# Changing a minibinder against a Streptomyces HEAT repeat protein

The target was a HEAT repeat domain-containing protein from Streptomyces rochei, possibly a single domain of it.

Target sequence: ERWPDREDAYTTVLDTARNPNTNDDTRDVAVRVLAERWPDREDAYTTVLDTARNPNTNDDTRDVAVQALGEWWSDREDAYTTVLDIARNPNTNDDTRTAAVRALGEQWPDREDTYTTVLDIARNPNAASRGFAMHVLGDRWPDRE

Starting binder sequence: DEEEDEEEDEEMLEEMIELLIAIRAIEDEIAAGGSEEEEELLEFLQKLLKRLMRRLRRRRRRR

Here is the predicted structure of the unmutated complex.
Amino acid sequence: ERWPDREDAYTTVLDTARNPNTNDDTRDVAVRVLAERWPDREDAYTTVLDTARNPNTNDDTRDVAVQALGEWWSDREDAYTTVLDIARNPNTNDDTRTAAVRALGEQWPDREDTYTTVLDIARNPNAASRGFAMHVLGDRWPDRE
Amino acid sequence: DEEEDEEEDEEMLEEMIELLIAIRAIEDEIAAGGSEEEEELLEFLQKLLKRLMRRLRRRRRRR
Repeated sequence: ERWPDREDAYTTVLDTARNPNTNDDTRDVAVRVLAERWPDREDAYTTVLDTARNPNTNDDTRDVAVQALGEWWSDREDAYTTVLDIARNPNTNDDTRTAAVRALGEQWPDREDTYTTVLDIARNPNAASRGFAMHVLGDRWPDRE
Repeated sequence: DEEEDEEEDEEMLEEMIELLIAIRAIEDEIAAGGSEEEEELLEFLQKLLKRLMRRLRRRRRRR
């Protein structure tokens, strides 16, 4: 009935997120639950990090993982570099890139690499995320060029 | 209203955890020789989980 202190609940959710046979919609929930309930567990962090890094991960699950890294593990350097690389990678799909740009603007606005990455996307006339990147620039860096 | 919204989100999160545990238990039973009734229950629980996730996503976008 009460799950926050139960190790078997944690283990069940962790295994659900990691199992390649897990239904994609179920995995989305497991990834979000790991971050929200157990952000202090290293295995939860590495599971979400690996989910974000794996290009074969279902797009919706990857978006959840990217958002979770920013919301719960913004103090981790490899979370930052992972989200930054996702935003920069030309093969990243548009929805995932938008999730990465959102996380970068919300959680890492003081990093120079964040600013230059969002600026480069905003200046790219072929980027589907261009309009969203322009919004983030105006919101987070109104006094910069 | 912000405290009320946070309490509702926490309740939905607790429901999600309970559903994940129930889904895992039924999957284990199906692997051990399950029935059509257990497979139907699995599908029902997965649909509930999907609806809860969609509802949580909508609530957070409006906040």

The site lay mostly on target helices, where nonpolar residues such as V13, V29, A30 and V33 were bordered by charged ones, including D25, D28, R32, E36 and R37. The 63-residue binder met it with two helices. The first supplied the nonpolar L13, M16, I17, L20 and I21, and the second supplied L49 and M53, with salt bridges around them.

All structures and effects on binding described here were computed, and none was measured. Each candidate was made from the working design, the best one so far, which at first was the starting binder.

## E10R/E18F/L49Q

The E10R/E18F/L49Q candidate was predicted to bind far less strongly than the working design. Binder E10 had formed a salt bridge with target R37, E18 had rested against target W3, and L49 had covered target T26 and V29. The candidate could not be placed reliably, so its contacts were unknown. Reversing a charge beside an arginine and putting a polar amide against a valine were both plausible liabilities, but neither was tested alone.

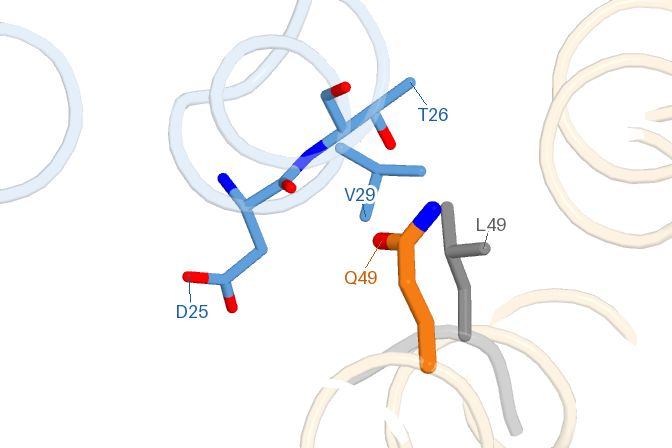
L49Q is shown with target D25, T26 and V29, the old side chain in gray, the new one in orange and target residues in blue. In every panel, a dashed line is a polar contact in that particular model; the discussion ignores those that don't recur across predictions.

## E18V/I21Y

With E18V/I21Y, the binder was expected to hold the target much more loosely. Binder V18 still touched target W3. Where I21 had fitted against target W3, A9 and T12, Y21 met P4 and T12. The bulky ring may have suited that space poorly, although V18 could have shared the blame.

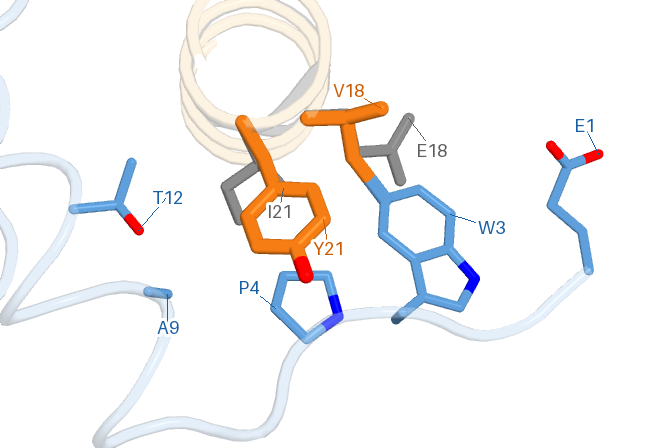
I21Y and E18V are shown near target W3, P4, A9 and T12.

## R60F

The computed consequence of R60F was weakened binding. Near the end of the second helix, R60 had paired with target E36 while lying close to the like charge of target R32. F60 made no lasting contact. In this design, losing the salt bridge apparently outweighed any relief from repulsion.

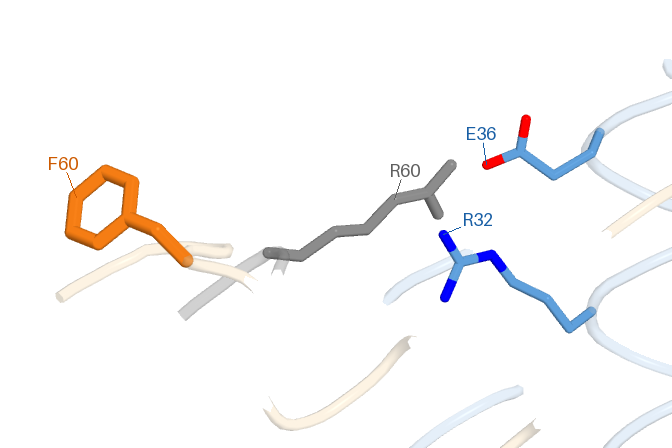
R60F is shown with target R32 and E36.

## I21Q/M53E

The modelled grip of the I21Q/M53E candidate loosened. Binder Q21 kept target A9 and T12 but lost W3, as did binder I17 and E18, and binder L20 left target V29. E53 stayed against V29 and replaced methionine's packing on target R32 with a salt bridge, while binder E14 gained one to target R6. The added charge pairs seemingly did not repay the lost packing.

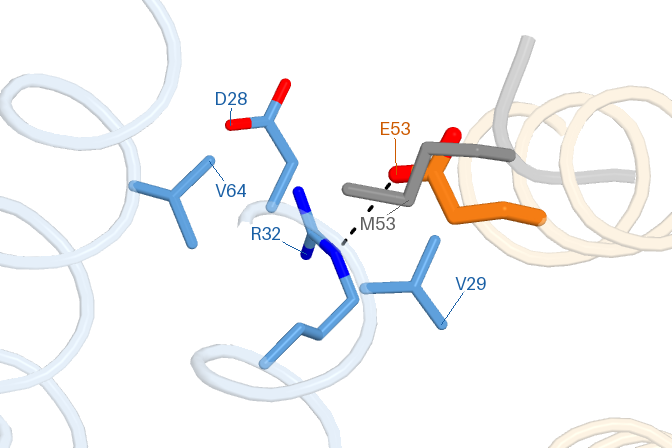
M53E is shown with target D28, V29, R32 and V64.

## L56W

With L56W in place, predicted binding was stronger than for the working design. On the second helix, L56 had only grazed target R32, whereas W56 lay against both R32 and E36. A broad indole ring can cover the long side chains of charged residues, which probably explained the gain. The change was carried forward.

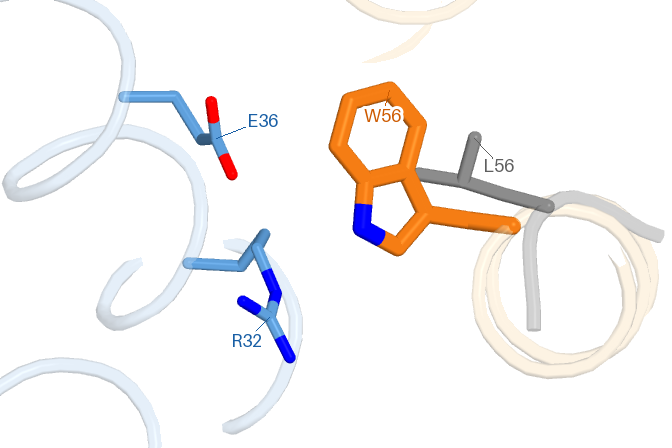
L56W is shown with target R32 and E36.

## E18Y/L49F

The E18Y/L49F candidate was predicted to bind far less strongly than the working design. Aromatic rings replaced binder E18, which had touched target W3, and L49, which had touched target T26 and V29. Crowding at either spot was possible, but there was no dependable arrangement of the complex to confirm it.

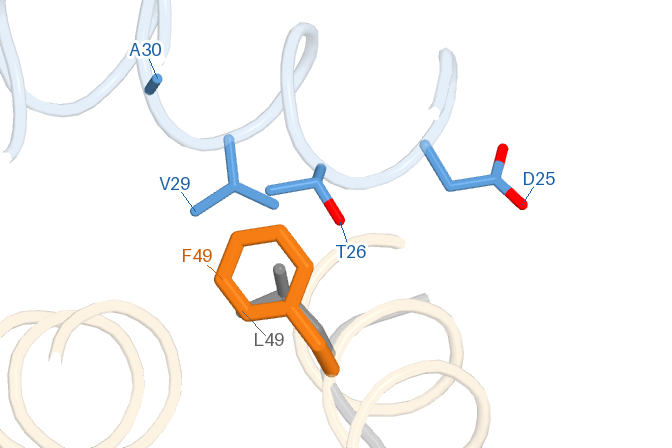
L49F, laid onto the earlier design's pose, is shown with target D25, T26, V29 and A30.

## I17L/Q46R

Once I17L/Q46R was introduced, the binder was expected to bind more tightly. In the first helix, I17 had met target V33 and R37; L17 met target A9 instead, and binder L20 picked up V33. In the second helix, R46 lay against target loop residue N23, as glutamine had. Better nonpolar packing was a reasonable inference, though the two changes were not separated. Both were kept.

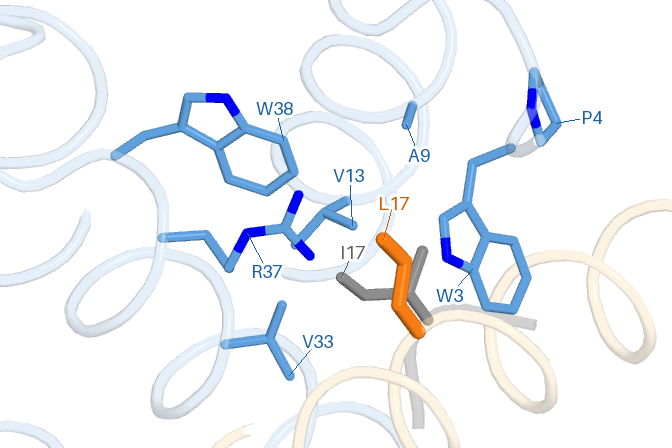
I17L is shown among target residues including A9, V13, V33 and R37.

## I21V/A25E

The computed consequence of I21V/A25E was roughly preserved binding. Binder I21 had by then been resting on target W3 and P4, while the shorter V21 merely brushed target T12. Binder position 25 had no stable contact before or after. The packing of I21 thus seemed dispensable at this stage, and the working design stayed as it was.

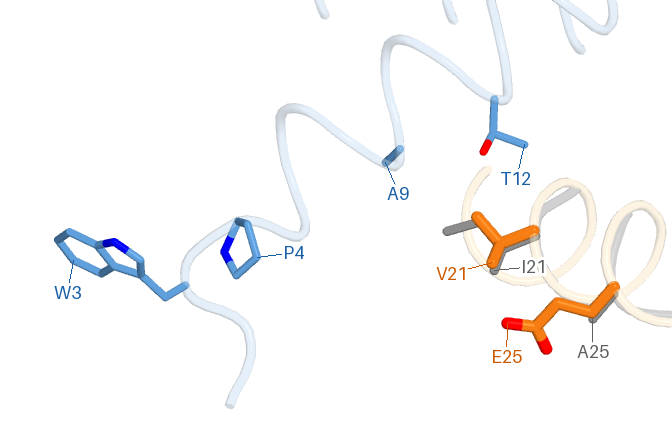
I21V and A25E are shown with target W3, P4, A9 and T12.

## E7R/E38L/R60K

The modelled grip of the E7R/E38L/R60K candidate tightened. Binder positions 7 and 38 had no persistent contact in either form, and K60 gave up the salt bridge between R60 and target E36. The contacts did not explain the gain, but they suggested that this bridge was not essential. All three changes entered the working design.

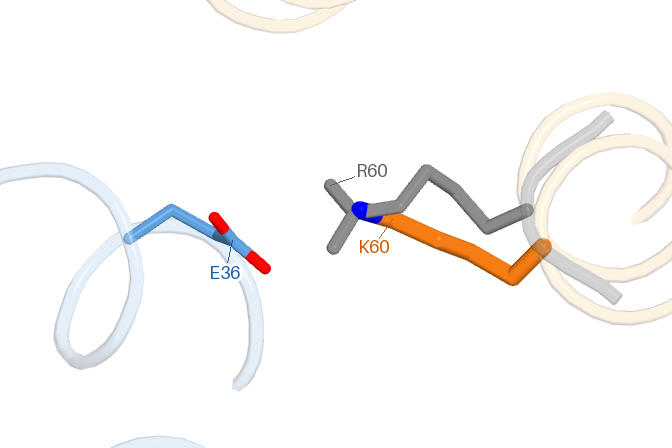
R60K is shown with target E36.

## E14I/R24M

With E14I/R24M in place, predicted binding was far weaker. Binder E14 had formed a salt bridge with target R37, while R24 had lain against target T12 and hydrogen-bonded to T16. The candidate had no trustworthy placement. Because neither nonpolar replacement could reproduce those polar bonds, the first helix had probably lost one or both anchors.

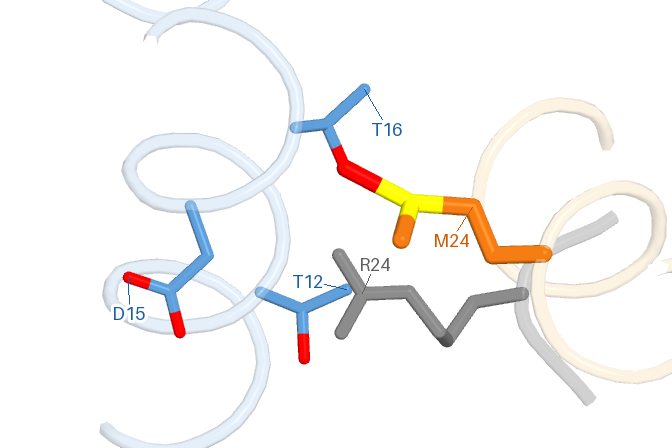
R24M is shown with target T12, D15 and T16.

## R54N

The R54N candidate was predicted to bind about as strongly as the working design. Neither side chain engaged the target from this second-helix position, so its length and charge appeared to matter little. The change was not kept.

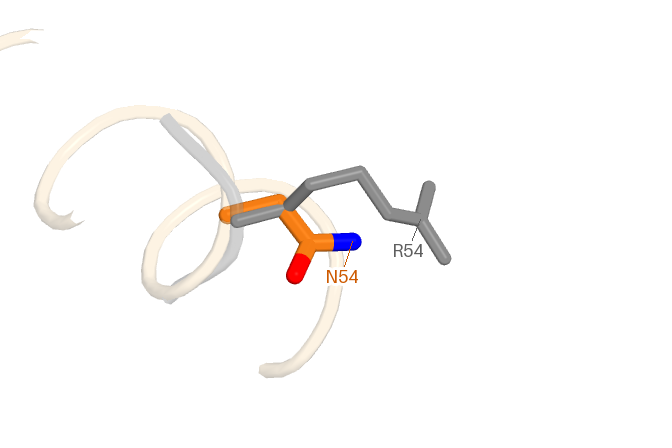
R54N is shown, with no target residue close enough to draw.

## L48M/L49A/R62A

Once L48M/L49A/R62A was introduced, the binder was expected to hold the target more tightly. Binder L49 had covered target T26 and V29, whereas A49 sat against target D25. Binder I23 gained contact with T26, and E18 lost target W3. Binder positions 48 and 62 remained without steady contacts. A smaller residue at 49 may have let the helices settle differently, which would also fit the poor showing of candidates with glutamine or phenylalanine there. Alanine was not tested alone, however, and all three changes were carried forward.

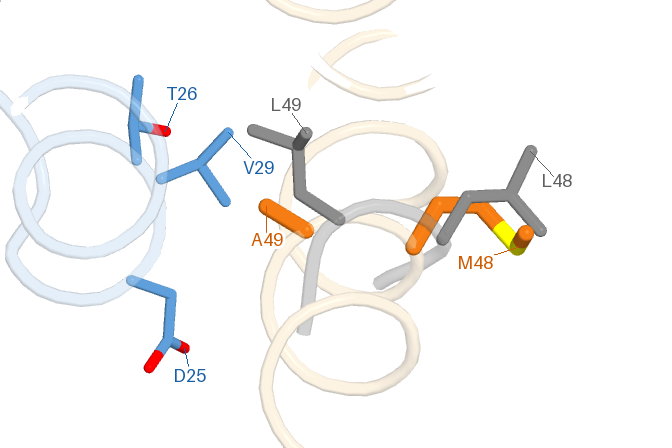
L49A and L48M are shown with target D25, T26 and V29.

## L13T/I21V/K50L

The computed consequence of L13T/I21V/K50L was weakened binding. Binder T13 retained leucine's contacts with target E36 and R37 and added a hydrogen bond to target R32. L50 touched target D25 as lysine had, and binder position 21 was disengaged in both designs. Elsewhere, binder L17 moved from target A9 to V33, and W56 from target E36 to Q67. This rearrangement may have cost more than the hydrogen bond supplied.

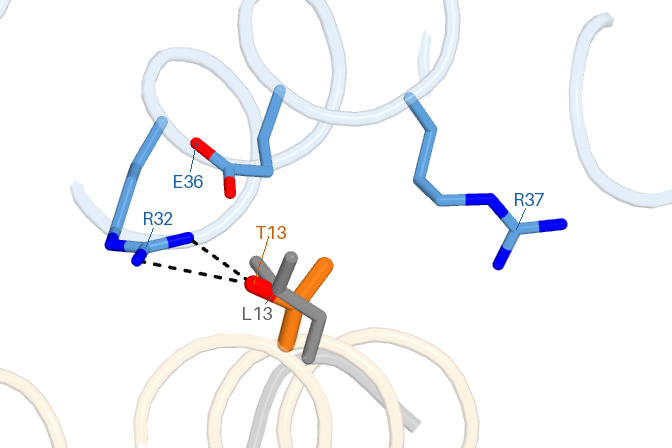
L13T is shown with target R32, E36 and R37.

## K47R/R63Q

The modelled grip of the K47R/R63Q candidate neither tightened nor loosened appreciably. Binder position 47, in the second helix, and position 63, at the chain's end, had no regular target partner before or after. The working design was unchanged.

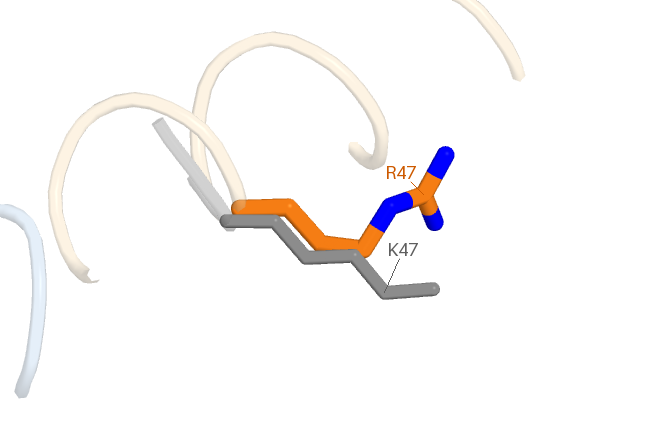
K47R is shown, with no target residue near enough to include.

## L13T/M53L

With L13T/M53L in place, predicted binding was weaker than for the working design. Binder T13 still met target E36 and R37. M53 had spanned target D28, V29, R32 and V64, but L53 reached only D28 and V64. Binder R57 gained a hydrogen bond to the backbone of target D60. Binder L17 and W56 shifted just as in the earlier L13T candidate, which pointed to threonine as the cause of that movement, although leucine's shorter reach at 53 could also have hurt.

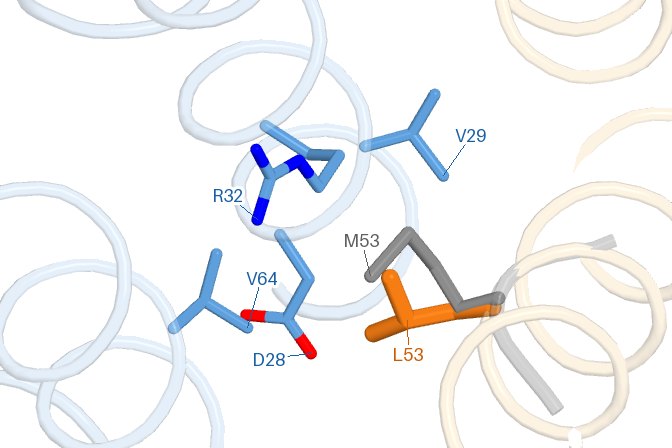
M53L is shown with target D28, V29, R32 and V64.

## E18D/I21V

The E18D/I21V candidate was predicted to bind about as strongly as the working design. Both first-helix positions had lost their steady target contacts, and the shorter side chains made none, consistent with the lack of effect. Neither change was kept.

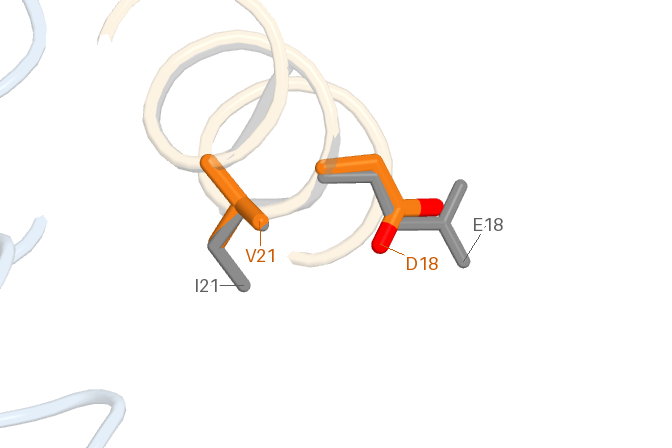
I21V and E18D are shown, with no target residue close enough to draw.

## The final design and what the target favors

The best design overall combined L56W, I17L/Q46R, E7R/E38L/R60K and L48M/L49A/R62A. It was predicted to bind far more strongly than the starting binder, with a confidently modelled interface.

Final binder sequence: DEEEDEREDEEMLEEMLELLIAIRAIEDEIAAGGSEELEELLEFLRKMAKRLMRRWRRRKRAR

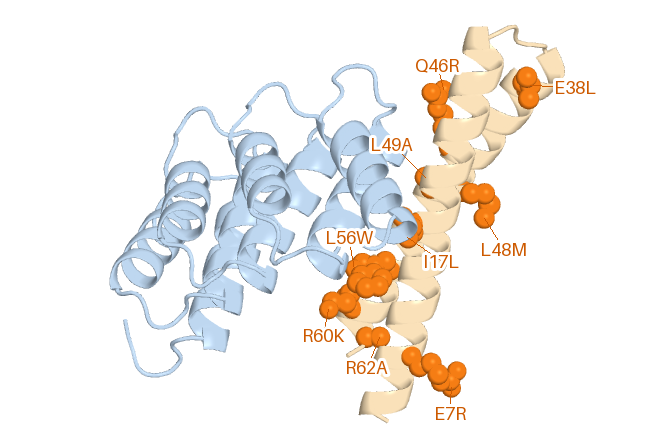
The final complex is shown with the target in pale blue, the binder in pale orange and side chains that differ from the start as orange spheres.

The predictions favored a nonpolar face on the binder's first helix, with M16 and L20 over the target's valine-rich patch, L17 on target A9, I23 on target T26, and L13 along target E36 and R37. Charged anchors flanked this face: binder E14 paired with target R37, and binder R24 bonded to target D15 and T16.

On the second helix, they favored a long, flexible methionine at 53 and a broad tryptophan at 56, against target R32 and E36. The tryptophan was the only gain traced to a single change. A small alanine at 49 and an arginine at 46 each belonged to a favorable combination.

The predictions argued against making both anchors nonpolar and against phenylalanine at binder position 60. They also disfavored combinations with threonine at 13, glutamate or leucine at 53, glutamine or phenylalanine at 49, tyrosine or glutamine at 21, or valine or an aromatic residue at 18. An extra salt bridge or hydrogen bond did not improve predicted binding in the candidates where it came with disturbed packing.